The target is a MerR family transcriptional regulator from Kitasatospora.

Target sequence: MRPPVSRGTDLWSYAEIARHINVQPETVRTYRRHGLLPEPDLVDAGGHPRWYPRTIRDWARRRPGHR

Starting antibody Fv, numbered sequentially along each chain: VH: QVQLVQSGAEVKKPGSSVKVSCKASGGTEEYYVIGWVRQAPGQGLEWVGSVRSNSGTANYARKFQGRVTITADKSSNIAYMELTSLRFEDTAVYYCARFSLIFELDGDEDTAILKVVWGQGTTVTVSS VL: QSALTQPPSASGSPGQSVTISCTGTYNDIGRYGAVSWYQQHAGKVPKLMIFEVSRRASGVPDRFSGSKSGNTASLTVSGLQAEDEADYYCSSYDDSERVDVFGGGTKLTVL

All structures and binding outcomes here are computed predictions, not measurements.

## Design 1: heavy 103, light 98

Heavy p.Phe103Tyr with light p.Arg98Lys is likely a large setback. In the starting sequence, heavy Phe103 rests against target Ile21, Trp59 and Ala60, while light Arg98 sits near the like charge of target Arg33. The variant yields no reliable pose, so its contacts are unknown. An added hydroxyl may be costly to bury in that nonpolar patch, but neither mutation is tested alone. The parent sequence stays.

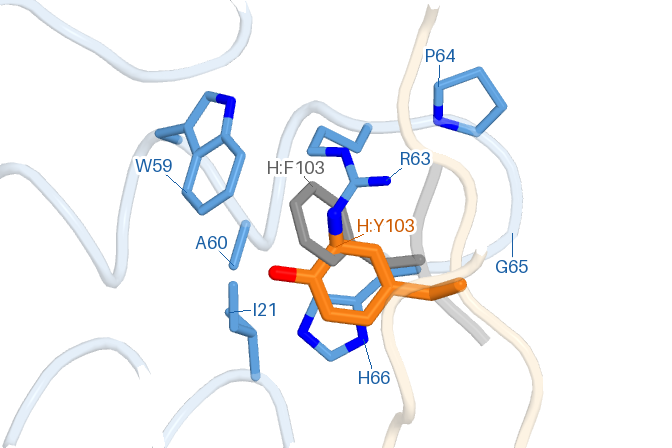
Heavy p.Phe103Tyr near target Ile21, Trp59 and Ala60, with the old side chain gray, the new one orange and target residues blue. The close-ups each come from a single predicted structure, whose polar contacts are dashed; the text follows the consensus of the predictions, so the two can differ.

## Design 2: heavy 54 and 110

Heavy p.Asn54Tyr with heavy p.Asp110Ile — predicted call: better. Heavy 54 trades a hydrogen bond to target Glu39 for packing against that residue. Heavy 110 still only grazes target His20, Ile21 and Asn22, and now Ala60 too. Removing a charge beside the nonpolar patch may help, as may the broader surface of tyrosine. Both mutations enter the parent sequence.

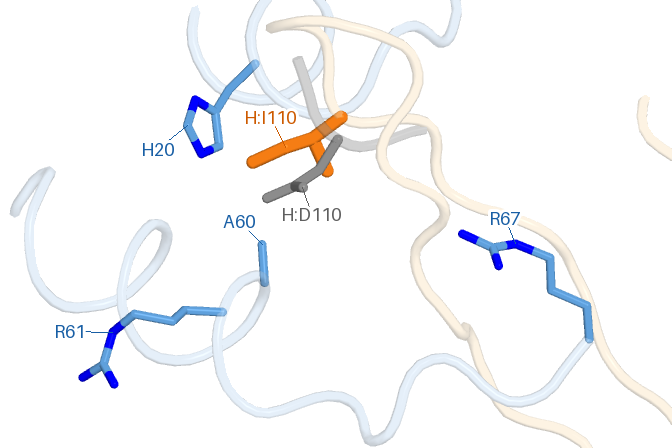
Heavy p.Asp110Ile with target His20, Ala60, Arg61 and Arg67.

## Design 3: heavy 30 and 101, light 31 and 32

By the model's reckoning, combining heavy p.Glu30Tyr and p.Leu101Phe with light p.Arg31Trp and p.Tyr32Gln gives a much weaker binder than the parent sequence. Heavy 30 loses its salt bridge to target Arg62. Heavy Leu101 lies against target Tyr31, Leu36 and Trp59, whereas phenylalanine leaves Trp59 and reaches Thr30 and His34 in a shifted pose. Light Trp31 makes a backbone hydrogen bond to target Arg29, and light Gln32 meets target Pro25 and Glu26, apparently without compensating. None is kept.

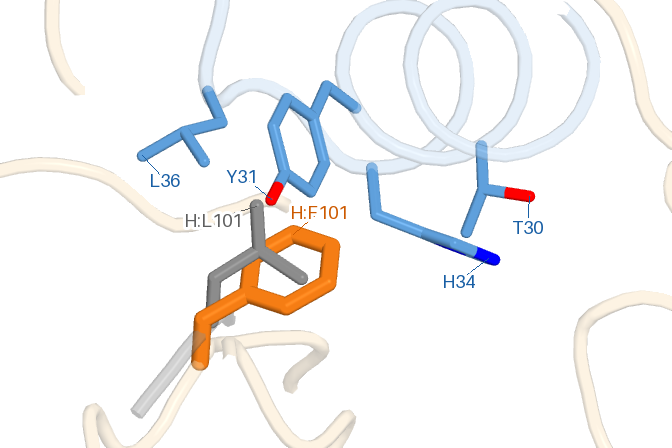
Heavy p.Leu101Phe with target Thr30, Tyr31, His34 and Leu36, the old binder laid onto the new pose.

## Design 4: heavy 31 and 101

Heavy p.Tyr31Thr with heavy p.Leu101Met is likely a major step backward. Heavy Tyr31 covers target Leu37, Pro38 and Trp59, while threonine reaches only Leu36 and Leu37. Methionine retains the leucine's partners, and heavy Thr111 loses its hydrogen bond to target Asn22. The missing ring is a plausible cause, though methionine's flexibility could also cost something. Both are dropped.

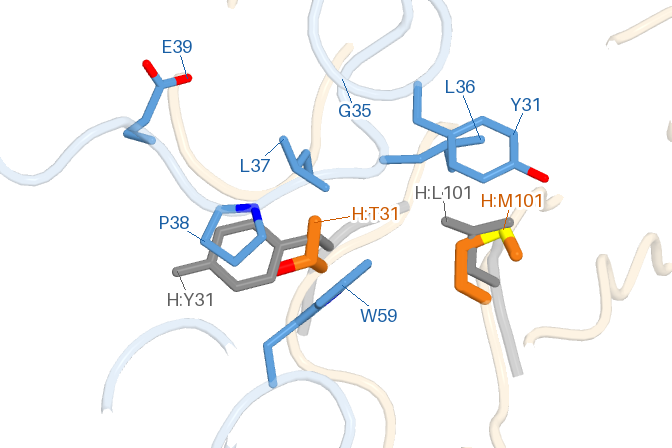
Heavy p.Tyr31Thr and p.Leu101Met with target Tyr31, Leu36, Leu37, Pro38 and Trp59.

## Design 5: heavy 31 and 112, light 34 and 100

Heavy p.Tyr31Phe and p.Ala112Leu with light p.Ala34Tyr and p.Asp100Asn — predicted call: far worse. Heavy Ala112 pairs its backbone with that of target Ile21. Leucine loses this hydrogen bond and meets target Tyr31 instead, and the neighboring bond from heavy Thr111 to target Asn22 also goes, suggesting that bulk displaces this stretch of CDR-H3. Heavy Phe31 still covers target Leu37 and Pro38. Light Tyr34 gains a hydrogen bond to target His34 as light 100 loses contact. The parent sequence stands.

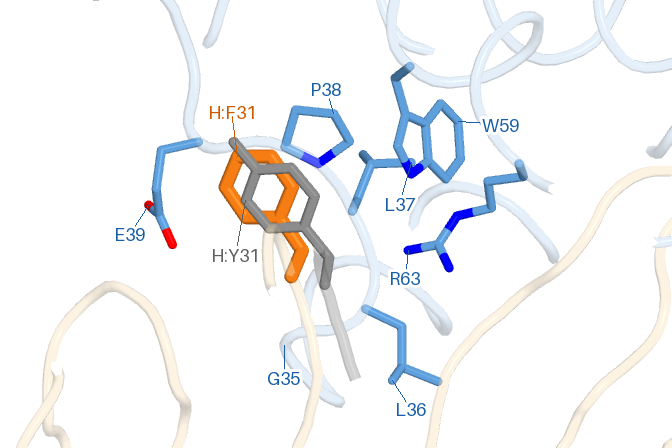
Heavy p.Tyr31Phe with target Leu36, Leu37, Pro38 and Trp59.

## Design 6: heavy 33, 104 and 109, light 98

The model reckons that heavy p.Val33Leu, p.Glu104Tyr and p.Glu109Gln with light p.Arg98Ile make a stronger binder than the parent sequence. Heavy 33 moves from target Gly35 and Leu36 to His34. Heavy 104, previously without a steady partner, lies against target Arg67, a pairing that suits an aromatic ring. Heavy 109 goes from grazing target Asn22 to resting on it and hydrogen bonding to the backbone of Arg19 and His20, plausibly because an amide can donate where a carboxylate cannot. Light Ile98 removes a positive charge near target Arg33. All four carry forward and share the credit.

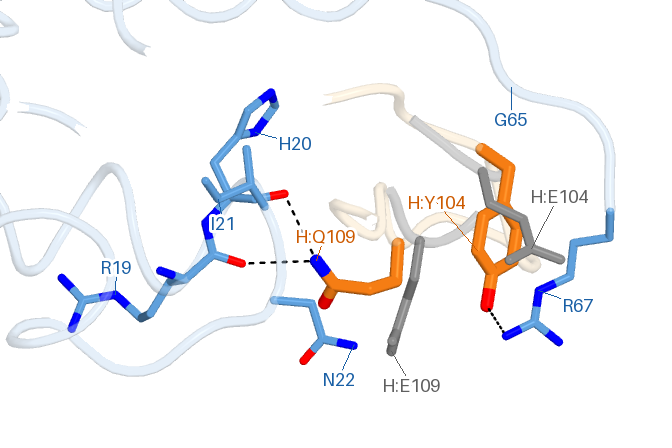
Heavy p.Glu109Gln and p.Glu104Tyr with target Arg19, His20, Asn22 and Arg67.

## Design 7: heavy 33 and 114

Heavy p.Leu33Pro with heavy p.Leu114Ser is likely a severe setback. Heavy 33 leaves target His34 for Leu36, and heavy 114 loses its faint contact with that leucine. The pose shifts, and the salt bridge from heavy Glu29 to target Arg63 disappears. Proline's constrained backbone or the smaller, polar serine may alter how the loops are supported. Neither is retained.

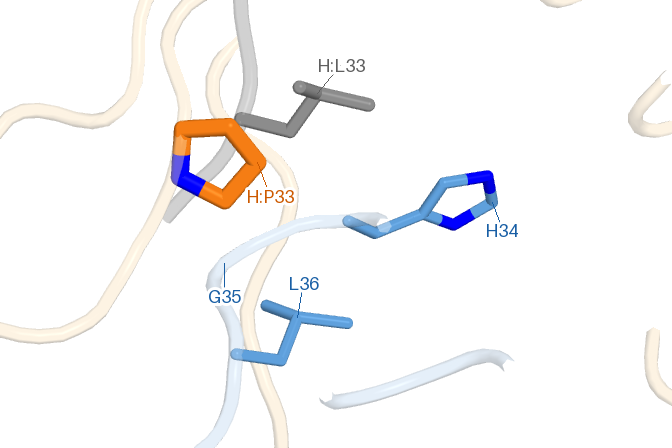
Heavy p.Leu33Pro with target His34, Gly35 and Leu36.

## Design 8: light 93 and 95

Light p.Tyr93Val with light p.Asp95Ser — predicted call: no real difference. Valine gives up most of the tyrosine's contact with target Thr30, Arg33 and His34, and serine loses the salt bridges to target Arg29 and Arg33. Light Glu97 now meets both arginines and forms a salt bridge with Arg29, which may offset the losses. The parent sequence is unchanged.

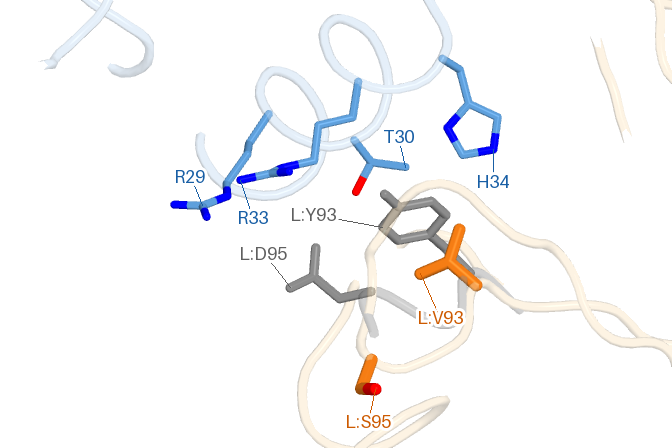
Light p.Tyr93Val and p.Asp95Ser with target Arg29, Thr30, Arg33 and His34.

## Design 9: heavy 104, light 55

By the model's reckoning, the variant with heavy p.Tyr104Leu and light p.Arg55Ala binds about as well as the parent sequence. Leucine keeps target Arg67 and adds Gly65, so a ring seems optional here. Light 55 loses contact with target Val23 and its hydrogen bond to the Asn22 backbone, while heavy Ile110 gains target Ile21. These changes may cancel, and neither mutation is adopted.

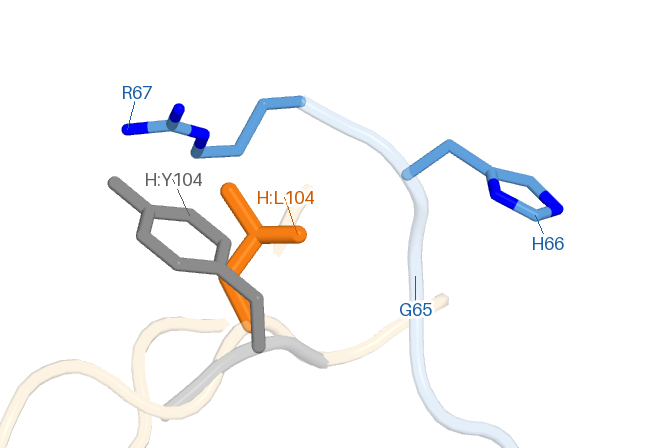
Heavy p.Tyr104Leu with target Gly65, His66 and Arg67.

## Design 10: heavy 101 and 102

Heavy p.Leu101Phe with heavy p.Ile102Val is likely a setback. Phenylalanine keeps target Tyr31, Leu36 and Trp59, but valine no longer reaches target Gly65. Salt bridges from heavy Glu29 to target Arg63 and from heavy Glu30 to target Arg62 also vanish. The larger ring may fit only at its neighbors' expense. Both mutations are left behind.

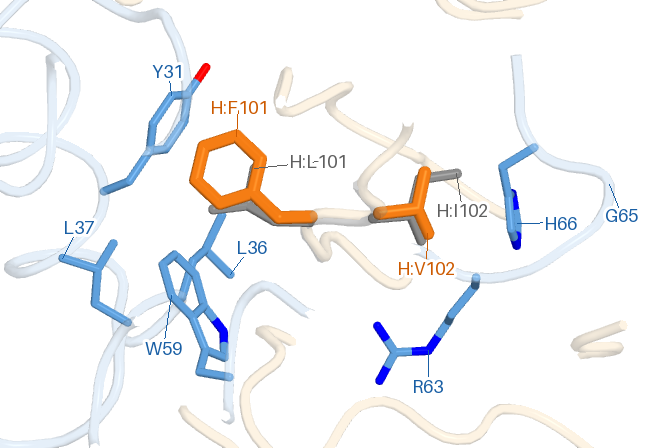
Heavy p.Leu101Phe and p.Ile102Val with target Tyr31, Leu36, Trp59 and Gly65.

## Design 11: heavy 101 and 112

Heavy p.Leu101His with heavy p.Ala112Gln — predicted call: far worse. No dependable pose emerges, so only the old contacts offer clues. Histidine would bring polarity to target Tyr31, Leu36 and Trp59, and glutamine could crowd the backbone pairing with target Ile21, as leucine may in design 5. The parent sequence remains.

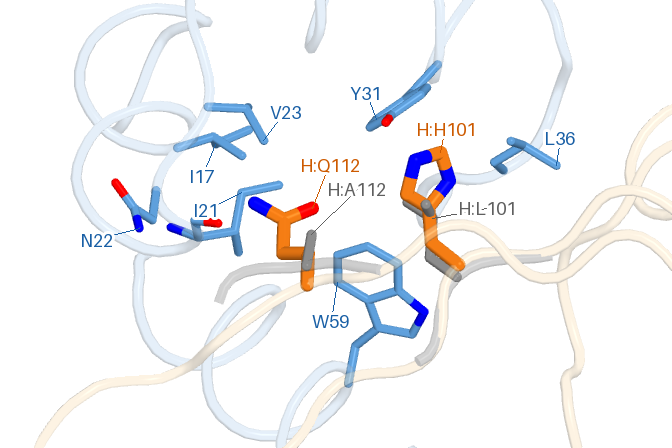
Heavy p.Leu101His and p.Ala112Gln laid onto the earlier design's pose, with target Ile21, Tyr31, Leu36 and Trp59.

## Design 12: heavy 102 and 110

As modelled, the variant with heavy p.Ile102Thr and p.Ile110Tyr is a stronger binder than the parent sequence. Isoleucine at heavy 110 rests on target His20, while tyrosine spans His20 and Ala60, a wider reach that may explain the gain. Heavy 102 loosens its contact with target Gly65 and only brushes Arg63 to Gly65. That hints that the ring at heavy 101, more than the lost Gly65 contact, hurts design 10. Both mutations join the parent sequence.

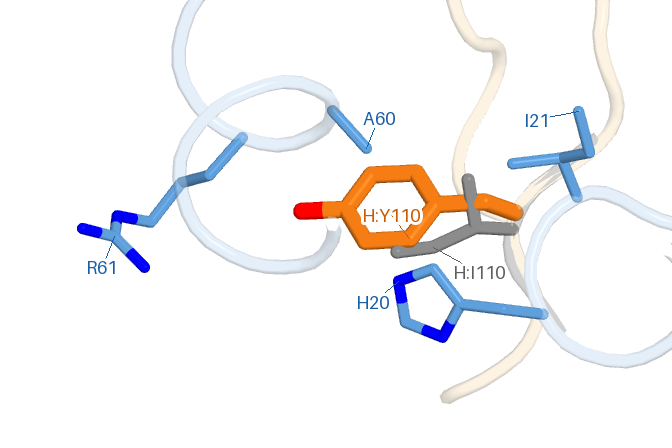
Heavy p.Ile110Tyr with target His20, Ile21, Ala60 and Arg61.

## Design 13: heavy 52, 103 and 104, light 95

Combining heavy p.Arg52Tyr, p.Phe103Met and p.Tyr104His with light p.Asp95Leu is likely a step backward. Methionine keeps the packing partners of heavy Phe103 but loses its backbone hydrogen bonds to target Arg63 and Gly65. Light Ser58 also loses its bond to the target His66 backbone. The other mutated positions largely preserve their contacts, so a looser hold on the target's C-terminal tail is a reasonable explanation. None carries forward.

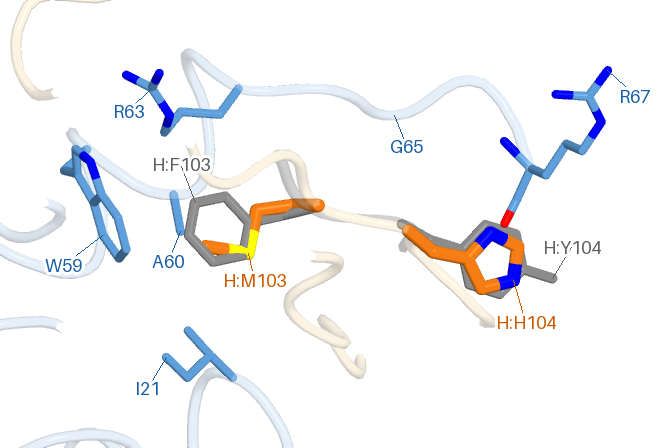
Heavy p.Phe103Met and p.Tyr104His with target Ile21, Trp59, Arg63, Gly65 and Arg67.

## Design 14: heavy 29, 101 and 113, light 58

Heavy p.Glu29Met, p.Leu101Trp and p.Ile113Gln with light p.Ser58Thr — predicted call: far worse. The variant cannot be placed with confidence, leaving the cause open. Tryptophan may be too large for the leucine's site. In the parent sequence, which stays, heavy Ile113 and light Ser58 both hold target His66, while heavy Glu29 only skims target Arg63.

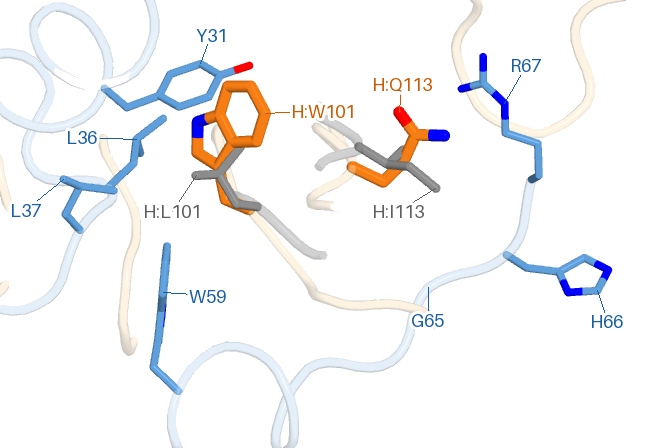
Heavy p.Leu101Trp and p.Ile113Gln laid onto the earlier design's pose, with target Tyr31, Leu36, Trp59 and His66.

## Design 15: heavy 31, 99 and 103, light 95

By the model's reckoning, heavy p.Tyr31Gln, p.Phe99Met and p.Phe103Gly with light p.Asp95Pro give a weaker binder than the parent sequence. Glycine vacates the patch of target Ile21, Trp59 and Ala60 and loses the backbone bonds to the tail, and heavy Tyr104 leaves target Arg67. Heavy Gln31 loses target Pro38 but hydrogen bonds to Trp59, while heavy 99 and light 95 stay marginal. New contacts, including heavy Tyr110 with target Ile21, may soften the loss. The mutations are not kept.

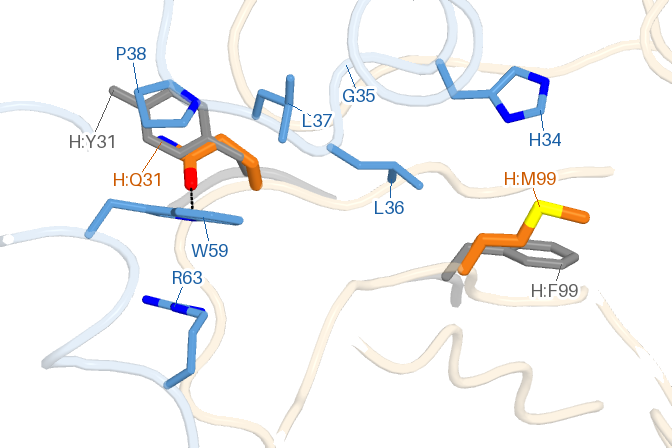
Heavy p.Tyr31Gln and p.Phe99Met with target His34, Leu36, Leu37, Pro38 and Trp59.

## What the predictions favor

Design 12 is the best overall, with a confident modelled interface and far better predicted binding than the start. It carries heavy p.Val33Leu, p.Asn54Tyr, p.Ile102Thr, p.Glu104Tyr, p.Glu109Gln and p.Asp110Tyr, plus light p.Arg98Ile.

Final sequence: VH: QVQLVQSGAEVKKPGSSVKVSCKASGGTEEYYLIGWVRQAPGQGLEWVGSVRSYSGTANYARKFQGRVTITADKSSNIAYMELTSLRFEDTAVYYCARFSLTFYLDGDQYTAILKVVWGQGTTVTVSS VL: QSALTQPPSASGSPGQSVTISCTGTYNDIGRYGAVSWYQQHAGKVPKLMIFEVSRRASGVPDRFSGSKSGNTASLTVSGLQAEDEADYYCSSYDDSEIVDVFGGGTKLTVL

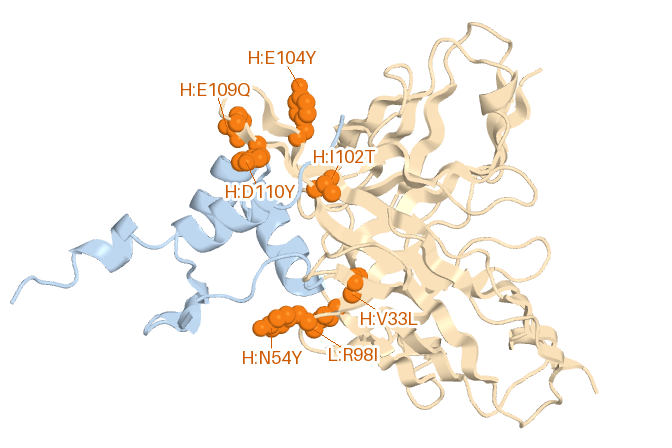
The whole final complex, with the target pale blue, the binder pale orange and side chains that differ from the start as orange spheres.

Every design changes several residues, so preferences at single positions are inferences. The predictions favor a nonpolar CDR-H3 core, with heavy Leu101 against target Tyr31, Leu36 and Trp59, and heavy Phe103 against target Ile21, Trp59 and Ala60 while its backbone pairs with the tail. Alongside, a small heavy Ala112 and polar heavy Gln109 and Thr111 hydrogen bond along target Arg19 to Asn22.

Around that core, they favor broad, uncharged side chains: heavy Tyr31 over target Leu36 to Pro38, heavy Leu33 at target His34, heavy Tyr54 at target Glu39, and heavy Tyr110 across target His20 and Ala60. Heavy 104 accepts tyrosine or leucine beside target Arg67, and light 55, 93 and 95 appear tolerant of change.

They disfavor replacing heavy Leu101, Phe103 or Tyr31, since every design that does so fares worse, even with a similar side chain. Bulk at heavy 112, proline at heavy 33 together with serine at heavy 114, and positive charge beside target Arg33 also look best avoided.